The target is a type II toxin-antitoxin system RelE/ParE family toxin from Shewanella algae, possibly a single domain of it. The binder is an antibody Fv with a heavy chain (HC) and a light chain (LC), each numbered sequentially rather than by an antibody scheme.

Target sequence: MNMNYSVVWEDDGVSDRLQHIEHLFENAGEAVAVKANNKVSSATDLLSASPYMGVGWSGKGRRLNIPALKISLFYSVDDEMKEVRISRMLHNSIRL

Starting design: VH: EVQLQESGPSLVKPSQTLSLTCSVTGDSVTRGFWNWIRKFPGNKLEYMGYISFRGRTTYNPSLESRISITRDTSKNQYYLQLNSVTTEDTATYFCARLSNSFYSDYWGQGTTLTVSS VL: QAVVTQESALTTSPGETVTLTCRSSTGSFDDVWGANWVQEKPDHLFTGLIGGTSKRFPGVPARFSGSLIGDKAALTITGAQTEDEAIYFCALLGIKTYVFGGGTKLTVL

Predicted complex (target, then binder):
Amino acid sequence: MNMNYSVVWEDDGVSDRLQHIEHLFENAGEAVAVKANNKVSSATDLLSASPYMGVGWSGKGRRLNIPALKISLFYSVDDEMKEVRISRMLHNSIRL
Amino acid sequence: EVQLQESGPSLVKPSQTLSLTCSVTGDSVTRGFWNWIRKFPGNKLEYMGYISFRGRTTYNPSLESRISITRDTSKNQYYLQLNSVTTEDTATYFCARLSNSFYSDYWGQGTTLTVSS
Amino acid sequence: QAVVTQESALTTSPGETVTLTCRSSTGSFDDVWGANWVQEKPDHLFTGLIGGTSKRFPGVPARFSGSLIGDKAALTITGAQTEDEAIYFCALLGIKTYVFGGGTKLTVL
């Protein structure tokens, strides 16, 4: 099906994702960090196909939980541009 | 946009130390992983190693006794040293930021280094 | 240490679909933990195409796709263009290092 949305990582989201990888690399090793990063990619593949699968969050924002990693992706959907824009990636223990 | 540019000598004598600089703009060497790759005559690529966001290094085992990768965060540069070179180290050397999926890989233009008497 | 094997050369025509393959001596590729594909054009111009076996990097044309075919990683160009004439390297993401294949020279006639 040709209706997949592009996934766009905004600057803060890129930084969050790099920090997550770096933390895992330092504390758990390269193999664990790479596997976790690939799970994030799998989650964004799901968003690409089903942009609204996450829950509503603050205004027009949305949240997708990745339980295996204990993190959430915070994103918005631009239907005109067919984009899923990832603004943040945060550990679930962070209150917001 | 991230850009990487290699610099250094084009000729080194056998037994000497090869030293190259990668100058980075558009991102910080204190984030992510910063790599060196070389291409030999005949199209063979060899991954050499990286320096991480915290300054830790990982090297190709075949080079581990001779290679050193360092950085200077104030200049936003990272460096390759390869000791005890031979003519078999003649190659084009590339610095690269490799990401594995979620944003673009960035490669420098490469710098050709010849080891010759 | 792994050895990564690729076709040395392939020829295709504009508009055709062509598939390049990559095999690792240590086993099959994981569709999440696996092959990277990079394109080299003249004057050492390297462009990353695919990471993690199937994930296209931002800005890479949609005609490029990555997949698994049996125990091999594959790069497929659907509707090849003349500007796709290049050398394509496969790399296995491994513990401590990447291992590159020998590269496939793609000719588009």
């Amino acid at each position: 099906m040709n209706m997949n949305y592009s996934v766009v990582w905004e600057d803060d989201g890129v930084s969050d994702r790099l920090q997550h990888i770096e933390h895992l690399f330092e504390n758990a090793g390269e193999a664990v960090a790479v596997k976790a990063n690939n799970k994030v990619s799998s989650a964004t593949d799901l968003l690409s196909a089903s942009p609204y699968m996450g829950v509503g969050w603050s205004g027009k924002g949305r949240r997708l939980n990745i339980p295996a990693l204990k993190i959430s992706l915070f994103y918005s959907v631009d239907d005109e541009m067919k984009e899923v824009r990832i603004s943040r990636m945060l550990h679930n223990s962070i209150r917001l | 946009e991230v850009q990487l540019q290699e610099s250094g000598p084009s000729l080194v004598k056998p037994s000497q130390t090869l030293s190259l600089t990668c100058s980075v703009t558009g991102d910080s060497v204190t984030r992510g992983f910063w790599n060196w790759i070389r291409k030999f005559p005949g199209n063979k690529l060899e991954y050499m190693g990286y320096i991480s966001f915290r300054g830790r290094t990982t090297y190709n085992p075949s080079l581990e006794s001779r290679i050193s990768i360092t950085r200077d965060t104030s200049k936003n540069q990272y460096y390759l040293q390869l000791n005890s070179v031979t003519t078999e180290d003649t190659a084009t050397y590339f610095c690269a930021r490799l990401s594995n999926s979620f944003y673009s890989d960035y490669w420098g233009q490469g710098t050709t280094l010849t080891v010759s008497s | 240490q792994a050895v990564v094997t690729q076709e040395s050369a392939l020829t295709t025509s504009p508009g055709e679909t062509v598939t390049l393959t990559c095999r690792s001596s240590t086993g099959s590729f994981d569709d999440v933990w696996g092959a990277n594909w990079v394109q080299e054009k003249p004057d050492h111009l390297f462009t990353g195409l695919i990471g993690g076996t199937s994930k296209r990097f931002p800005g890479v044309p949609a005609r490029f796709s990555g997949s698994l075919i049996g125990d091999k990683a594959a790069l497929t160009i659907t509707g090849a263009q003349t500007e796709d004439e290049a050398i394509y390297f496969c790399a296995l993401l491994g513990i401590k290092t990447y291992v590159f294949g020998g590269g496939t020279k793609l000719t588009v006639l």

The starting Fv sits on a mostly helical surface. In CDR-H1, HC R31 hydrogen-bonds to target S15, HC G32 makes a backbone hydrogen bond to target E22, and HC F33 rests against target F25. In CDR-H2, HC F53 lies against target E22 and HC R54 forms a salt bridge with target E26. From CDR-H3, HC F102 covers target R17, L18 and I21, while HC Y103 meets target V14 and L18. LC V32 and W33 contact target N38 and V34 respectively, LC K55 pairs with target D45, and LC K96 makes a backbone hydrogen bond to target E30.

All structures and outcomes here are predictions from modeled interfaces, not measurements. Each mutant is built from and compared with the reference, the best design so far.

HC R31S with LC W33Y/I95N scores below the starting reference. HC R31 had bonded to target S15, LC W33 had covered target V34, and LC I95 had grazed target E30. The mutant cannot be placed reliably, so its contacts are unknown. Shorter reach and less nonpolar surface may both contribute.

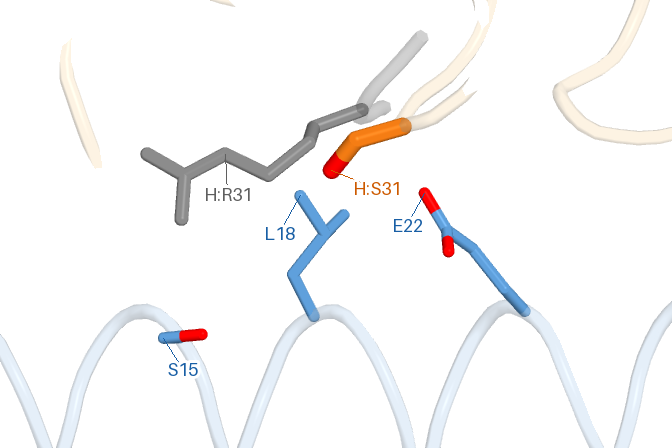
HC R31S beside target S15, L18 and E22, with the old side chain gray, the new one orange and target residues blue, as in all close-ups. Dashes in these pictures mark polar contacts in a single prediction; the text follows the consensus of the predictions, so the two can differ.

HC Y50W/F53D with LC W33S is computed to be unfavorable, and again the model settles on no dependable pose. The changes enlarge HC 50, which only brushed target F25, and remove the rings that met target E22 and V34. An aspartate at HC 53 could be repelled by target E22, though it is not tested alone.

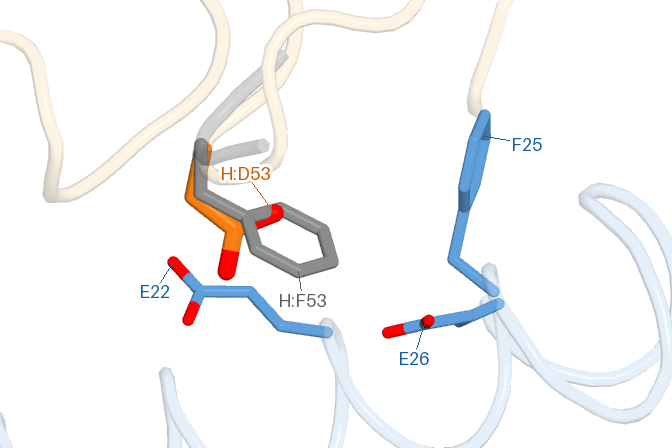
HC F53D laid onto the earlier design's pose, with target E22, F25 and E26.

For HC F33L/S101G/Y103W, the predicted effect is negative. HC F33 loses the ring that met target F25, and HC Y103 grows bulkier beside target V14 and L18. Glycine at HC 101, a position that lightly touched target N37 and S41, may loosen CDR-H3. With the placement uncertain, these remain possibilities.

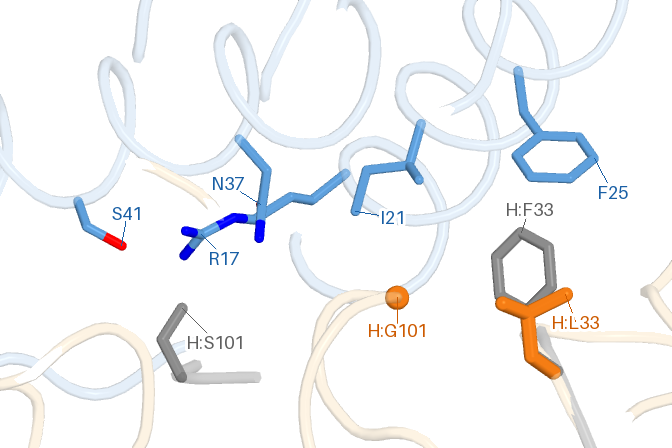
HC F33L/S101G laid onto the earlier design's pose, with target R17, I21, F25, N37 and S41.

HC Y103F with LC K55A/L93E scores below the reference and yields no trustworthy pose. HC 103 keeps its ring, but alanine at LC 55 cannot form the salt bridge to target D45. LC L93 had no stable target contact, so a charge there might disturb the antibody itself.

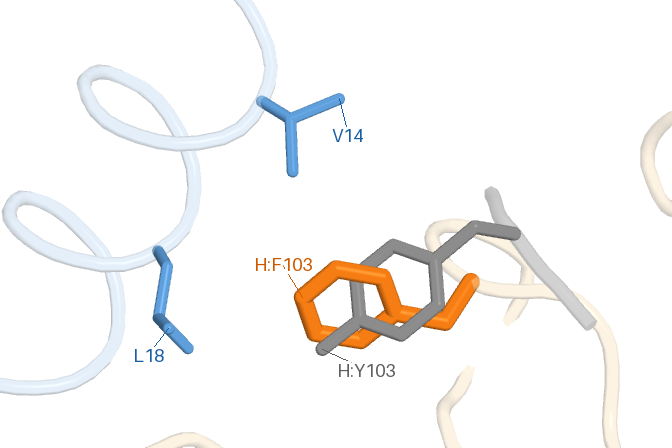
HC Y103F with target V14 and L18.

HC G32Y scores about level with the reference and is not kept. The backbone hydrogen bond to target E22 gives way to tyrosine contact with target V14, and the pose shifts. HC R31 gains a salt bridge to target D11, HC F33 reaches target L18, and HC S52 bonds to target E22. Meanwhile HC R54 loses its packing with target E26, and HC F102 leaves target R17 and L18. Gains and losses appear to cancel.

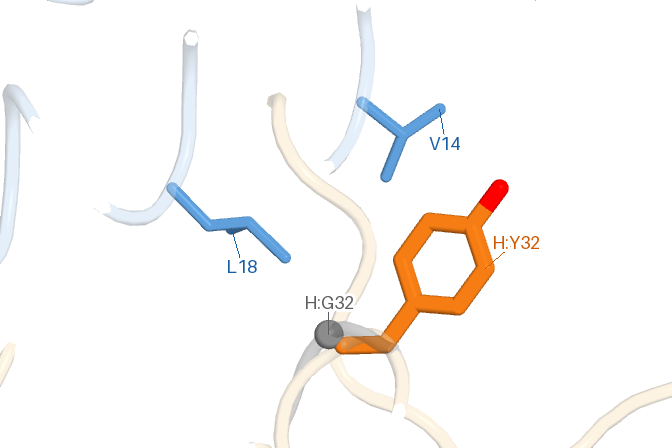
HC G32Y with target V14 and L18, the old binder laid onto the new pose.

HC F53L is computed to be roughly neutral, so the reference stays. Phenylalanine met target E22, whereas leucine lies against target L18, Q19 and E22. HC F33 again reaches target L18, HC S52 bonds to target E22, and HC R54 moves its packing from target E26 to E22. An aromatic ring seems unnecessary at HC 53.

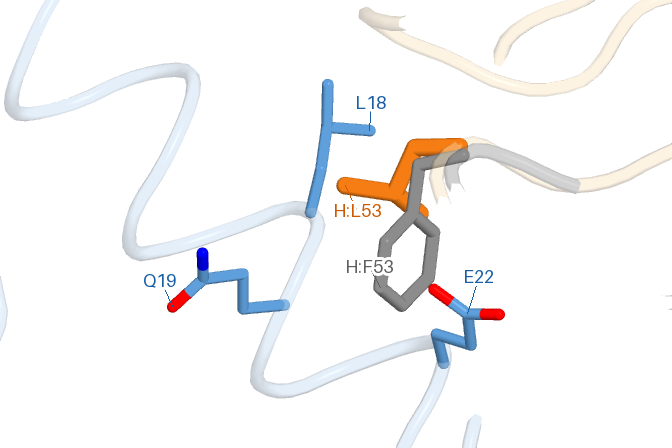
HC F53L with target L18, Q19 and E22, the old binder laid onto the new pose.

The predicted effect of HC G32R/R54Y/Y103F is negative, and its position on the target is unresolved. Tyrosine at HC 54 cannot keep the salt bridge to target E26. Arginine adds bulk where HC G32 approached target E22, and HC 103 loses its hydroxyl near target V14 and L18. The three effects cannot be separated.

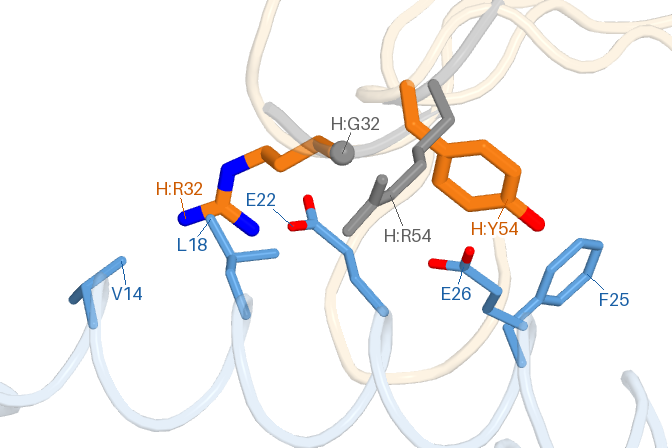
HC R54Y/G32R laid onto the earlier design's pose, with target V14, L18, E22, F25 and E26.

HC G32N alone scores below the reference, with no reliable pose. The glycine's backbone bond to target E22 may be disturbed, but size is an insufficient explanation, since the larger tyrosine was tolerated.

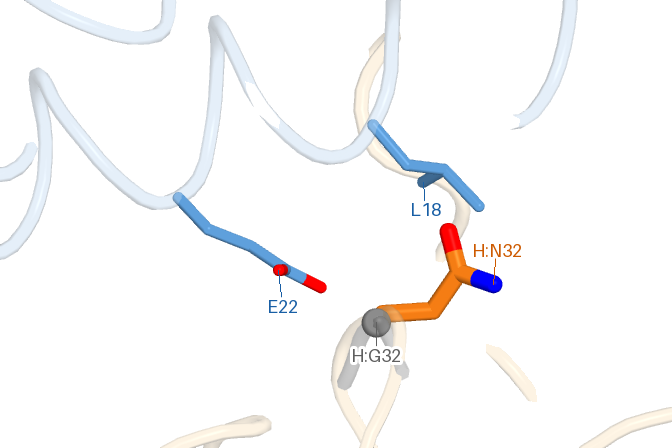
HC G32N laid onto the earlier design's pose, with target L18 and E22.

HC Y50L is computed to be favorable and becomes the reference. The CDR-H2 tyrosine only brushed target F25, and leucine makes no lasting target contact. Elsewhere, HC R31 pairs with target D11, HC F33 reaches target L18 and HC S52 bonds to target E22, while HC R54 loses its packing with target E26. The smaller side chain may let nearby loops settle differently. However, the same contacts appeared with the neutral HC G32Y, so they do not fully explain the gain.

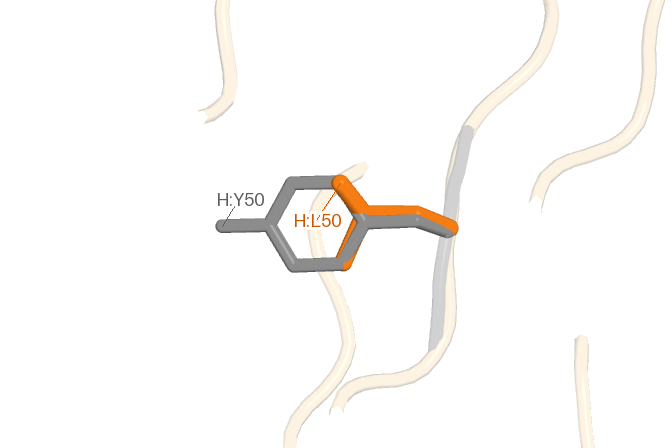
HC Y50L, the old binder laid onto the new pose, with no target residue close enough to be drawn.

HC G32N/Y103E with LC W33F scores below this new reference. Beforehand, HC G32 lightly touched target L18, HC Y103 skimmed target V14 and L18, and LC W33 lay against target E30. The mutant has no dependable placement, so contacts cannot identify the cause.

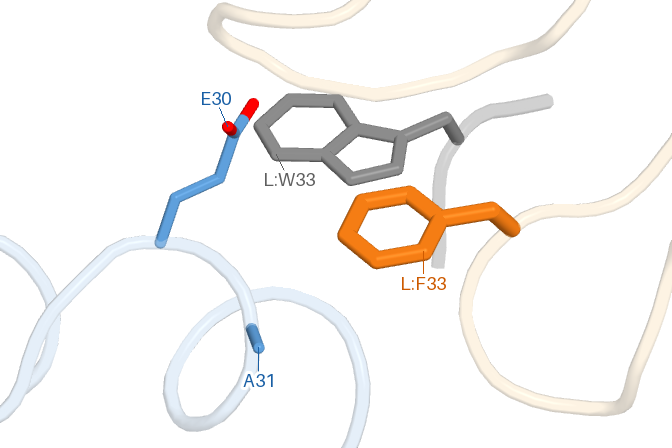
LC W33F with target E30 and A31.

For HC F53L/N100F/Y103E, the predicted effect is positive, and all three changes are carried forward. HC L53 meets target L18, Q19 and E22, as phenylalanine did in the reference, and HC E103 stays as marginal as the tyrosine. HC F100 keeps the backbone hydrogen bond to target N37 and adds contact with target L18 and I21. Covering these nonpolar residues is a plausible source of the gain, although no mutant isolates it. HC R31 trades its salt bridge with target D11 for a hydrogen bond to target S15, and HC F33 and R54 gain contacts with target E22. LC I95 loses target I21, and LC K96 loses a salt bridge to target E22.

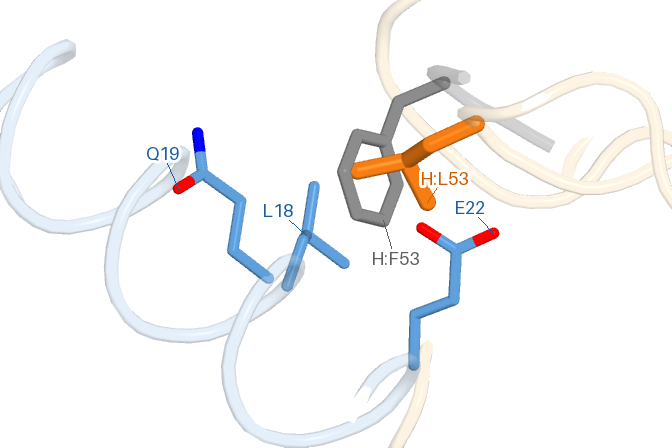
HC F53L with target L18, Q19 and E22.

HC R54S/S101A scores above the reference and replaces it. HC R54 had engaged target E22 through packing, a salt bridge and a backbone bond, while serine offers simply a hydrogen bond. HC 101 has no stable target contact before or after. HC F102 gains target W9 and LC I95 regains target I21, while HC F33 leaves target I21 and HC L53 leaves target E22. An exposed salt bridge costs desolvation and side-chain freedom, which may be why this one is dispensable, though the alanine could also matter.

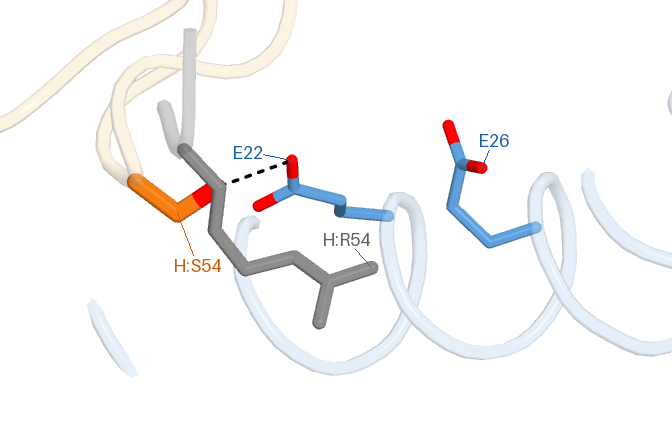
HC R54S with target E22 and E26.

HC G32K/L53K with LC G94A is computed to be unfavorable, and it adopts a different pose. HC K53 forms a salt bridge with target E22 and contacts target E26, but gives up the leucine's hold on target L18. HC 32 loses its light touch on target L18, as does LC 94 on target E30 and V34. The new charge pair apparently fails to repay what is lost.

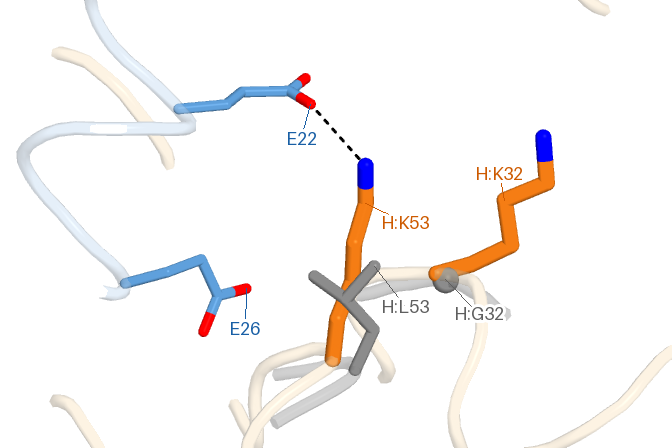
HC L53K/G32K with target E22 and E26, the old binder laid onto the new pose.

HC S99N scores below the reference. Serine made no stable target contact, while asparagine reaches target L18. A polar amide pressed against leucine may lose water without finding a hydrogen-bond partner, so an added contact need not help.

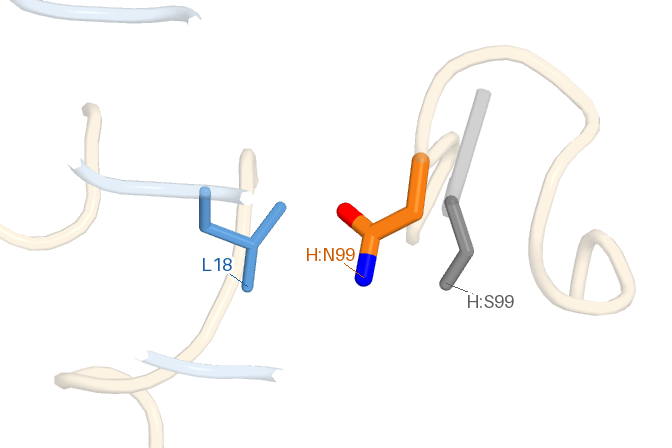
HC S99N with target L18.

The predicted effect of HC L53Q/S54K is strongly negative. Glutamine only skims target S15, L18, Q19 and E22, where leucine sat firmly on target L18. Lysine lies against target E22 without the serine's hydrogen bond or a salt bridge. HC F102 also loses target W9, and new LC W33 contacts with target E30 and A33 do not compensate. Both CDR-H2 changes seem to exchange a well-matched interaction for a looser one.

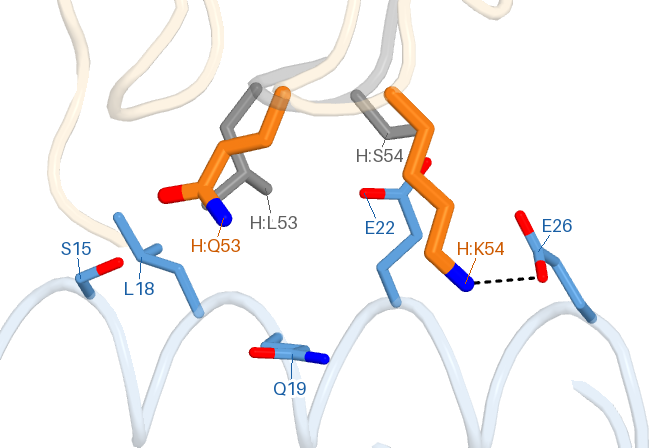
HC L53Q/S54K with target S15, L18, Q19, E22 and E26.

LC G94R is computed to be unfavorable. Glycine lightly touched target E30 and V34, and arginine only grazes target E30 despite its opposite charge. LC T97 loses its hydrogen bonds to target E30, and HC R56 loses its salt bridge to target E26. The long side chain probably disturbs how CDR-L3 sits.

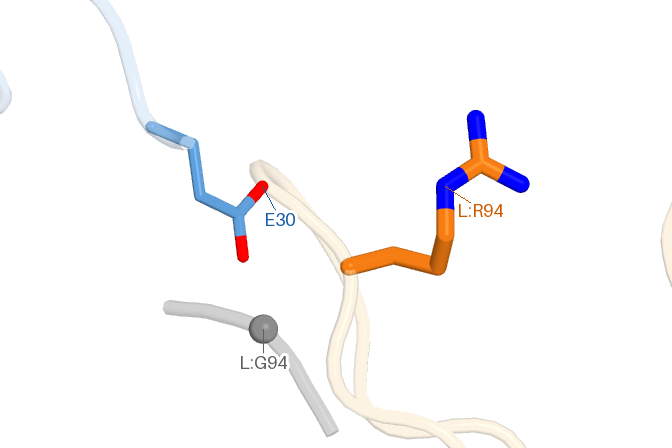
LC G94R with target E30, the old binder laid onto the new pose.

HC G32N with LC W33F/G34S scores above the reference and is kept. HC N32 now rests against target L18, which glycine only brushed. LC F33 gives up the tryptophan's contacts with target E30, A31 and V34, and LC 34 remains without a stable contact. HC R31 gains a salt bridge to target D12 and a backbone bond to target S15, which HC L53 also reaches. HC F100 loses target I21, and HC F102 loses target W9 and V14. Firmer CDR-H1 contact may explain the gain, but no single change can be credited. HC G32N was unfavorable alone in the starting design and in an earlier combination with LC W33F, so context appears to matter.

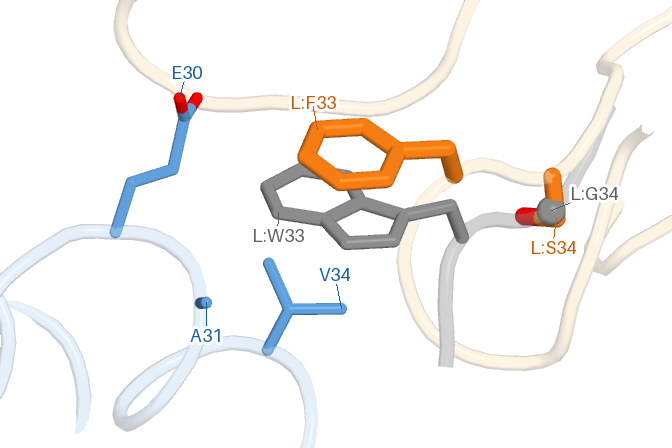
LC W33F/G34S with target E30, A31 and V34.

This mutant is the best overall. It carries HC G32N/Y50L/F53L/R54S/N100F/S101A/Y103E and LC W33F/G34S, scores far above the start, and has a confidently predicted interface.

Final design: VH: EVQLQESGPSLVKPSQTLSLTCSVTGDSVTRNFWNWIRKFPGNKLEYMGLISLSGRTTYNPSLESRISITRDTSKNQYYLQLNSVTTEDTATYFCARLSFAFESDYWGQGTTLTVSS VL: QAVVTQESALTTSPGETVTLTCRSSTGSFDDVFSANWVQEKPDHLFTGLIGGTSKRFPGVPARFSGSLIGDKAALTITGAQTEDEAIYFCALLGIKTYVFGGGTKLTVL

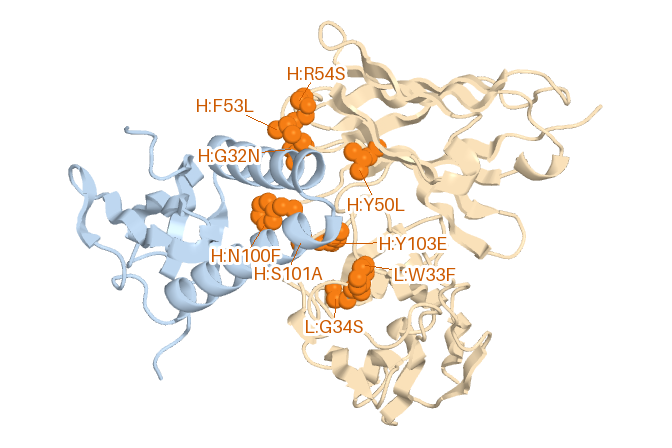
The whole final complex, with the target pale blue, the binder pale orange and side chains that differ from the start as orange spheres.

The predictions favor nonpolar side chains over the target's hydrophobic patch. HC F100 covers target W9, V14, R17 and L18, HC F33 covers target L18, I21 and E22, and HC F102 covers target I21 and V34. HC L53 adds to the cover of target L18, while LC I95 meets target I21 and F25, and LC V32 meets target A31, V34 and K35.

Around that patch, they favor well-placed polar partners. Small hydroxyl side chains at HC S52 and S54 suit target E22. Positive charges at HC R31, HC R56 and LC K55 pair with target D12, E26 and D45 respectively. LC I95, K96 and T97 hold target E30 through backbone bonds, helped by the threonine hydroxyl. Many of these positions were never changed alone, so their roles are inferred from the model.

The predictions argue against arginine at LC 94 and asparagine at HC 99 and, less directly, against polar or charged residues at HC 53. They favor preserving the nonpolar cover and existing hydrogen bonds over adding positive charge simply because a target glutamate is nearby.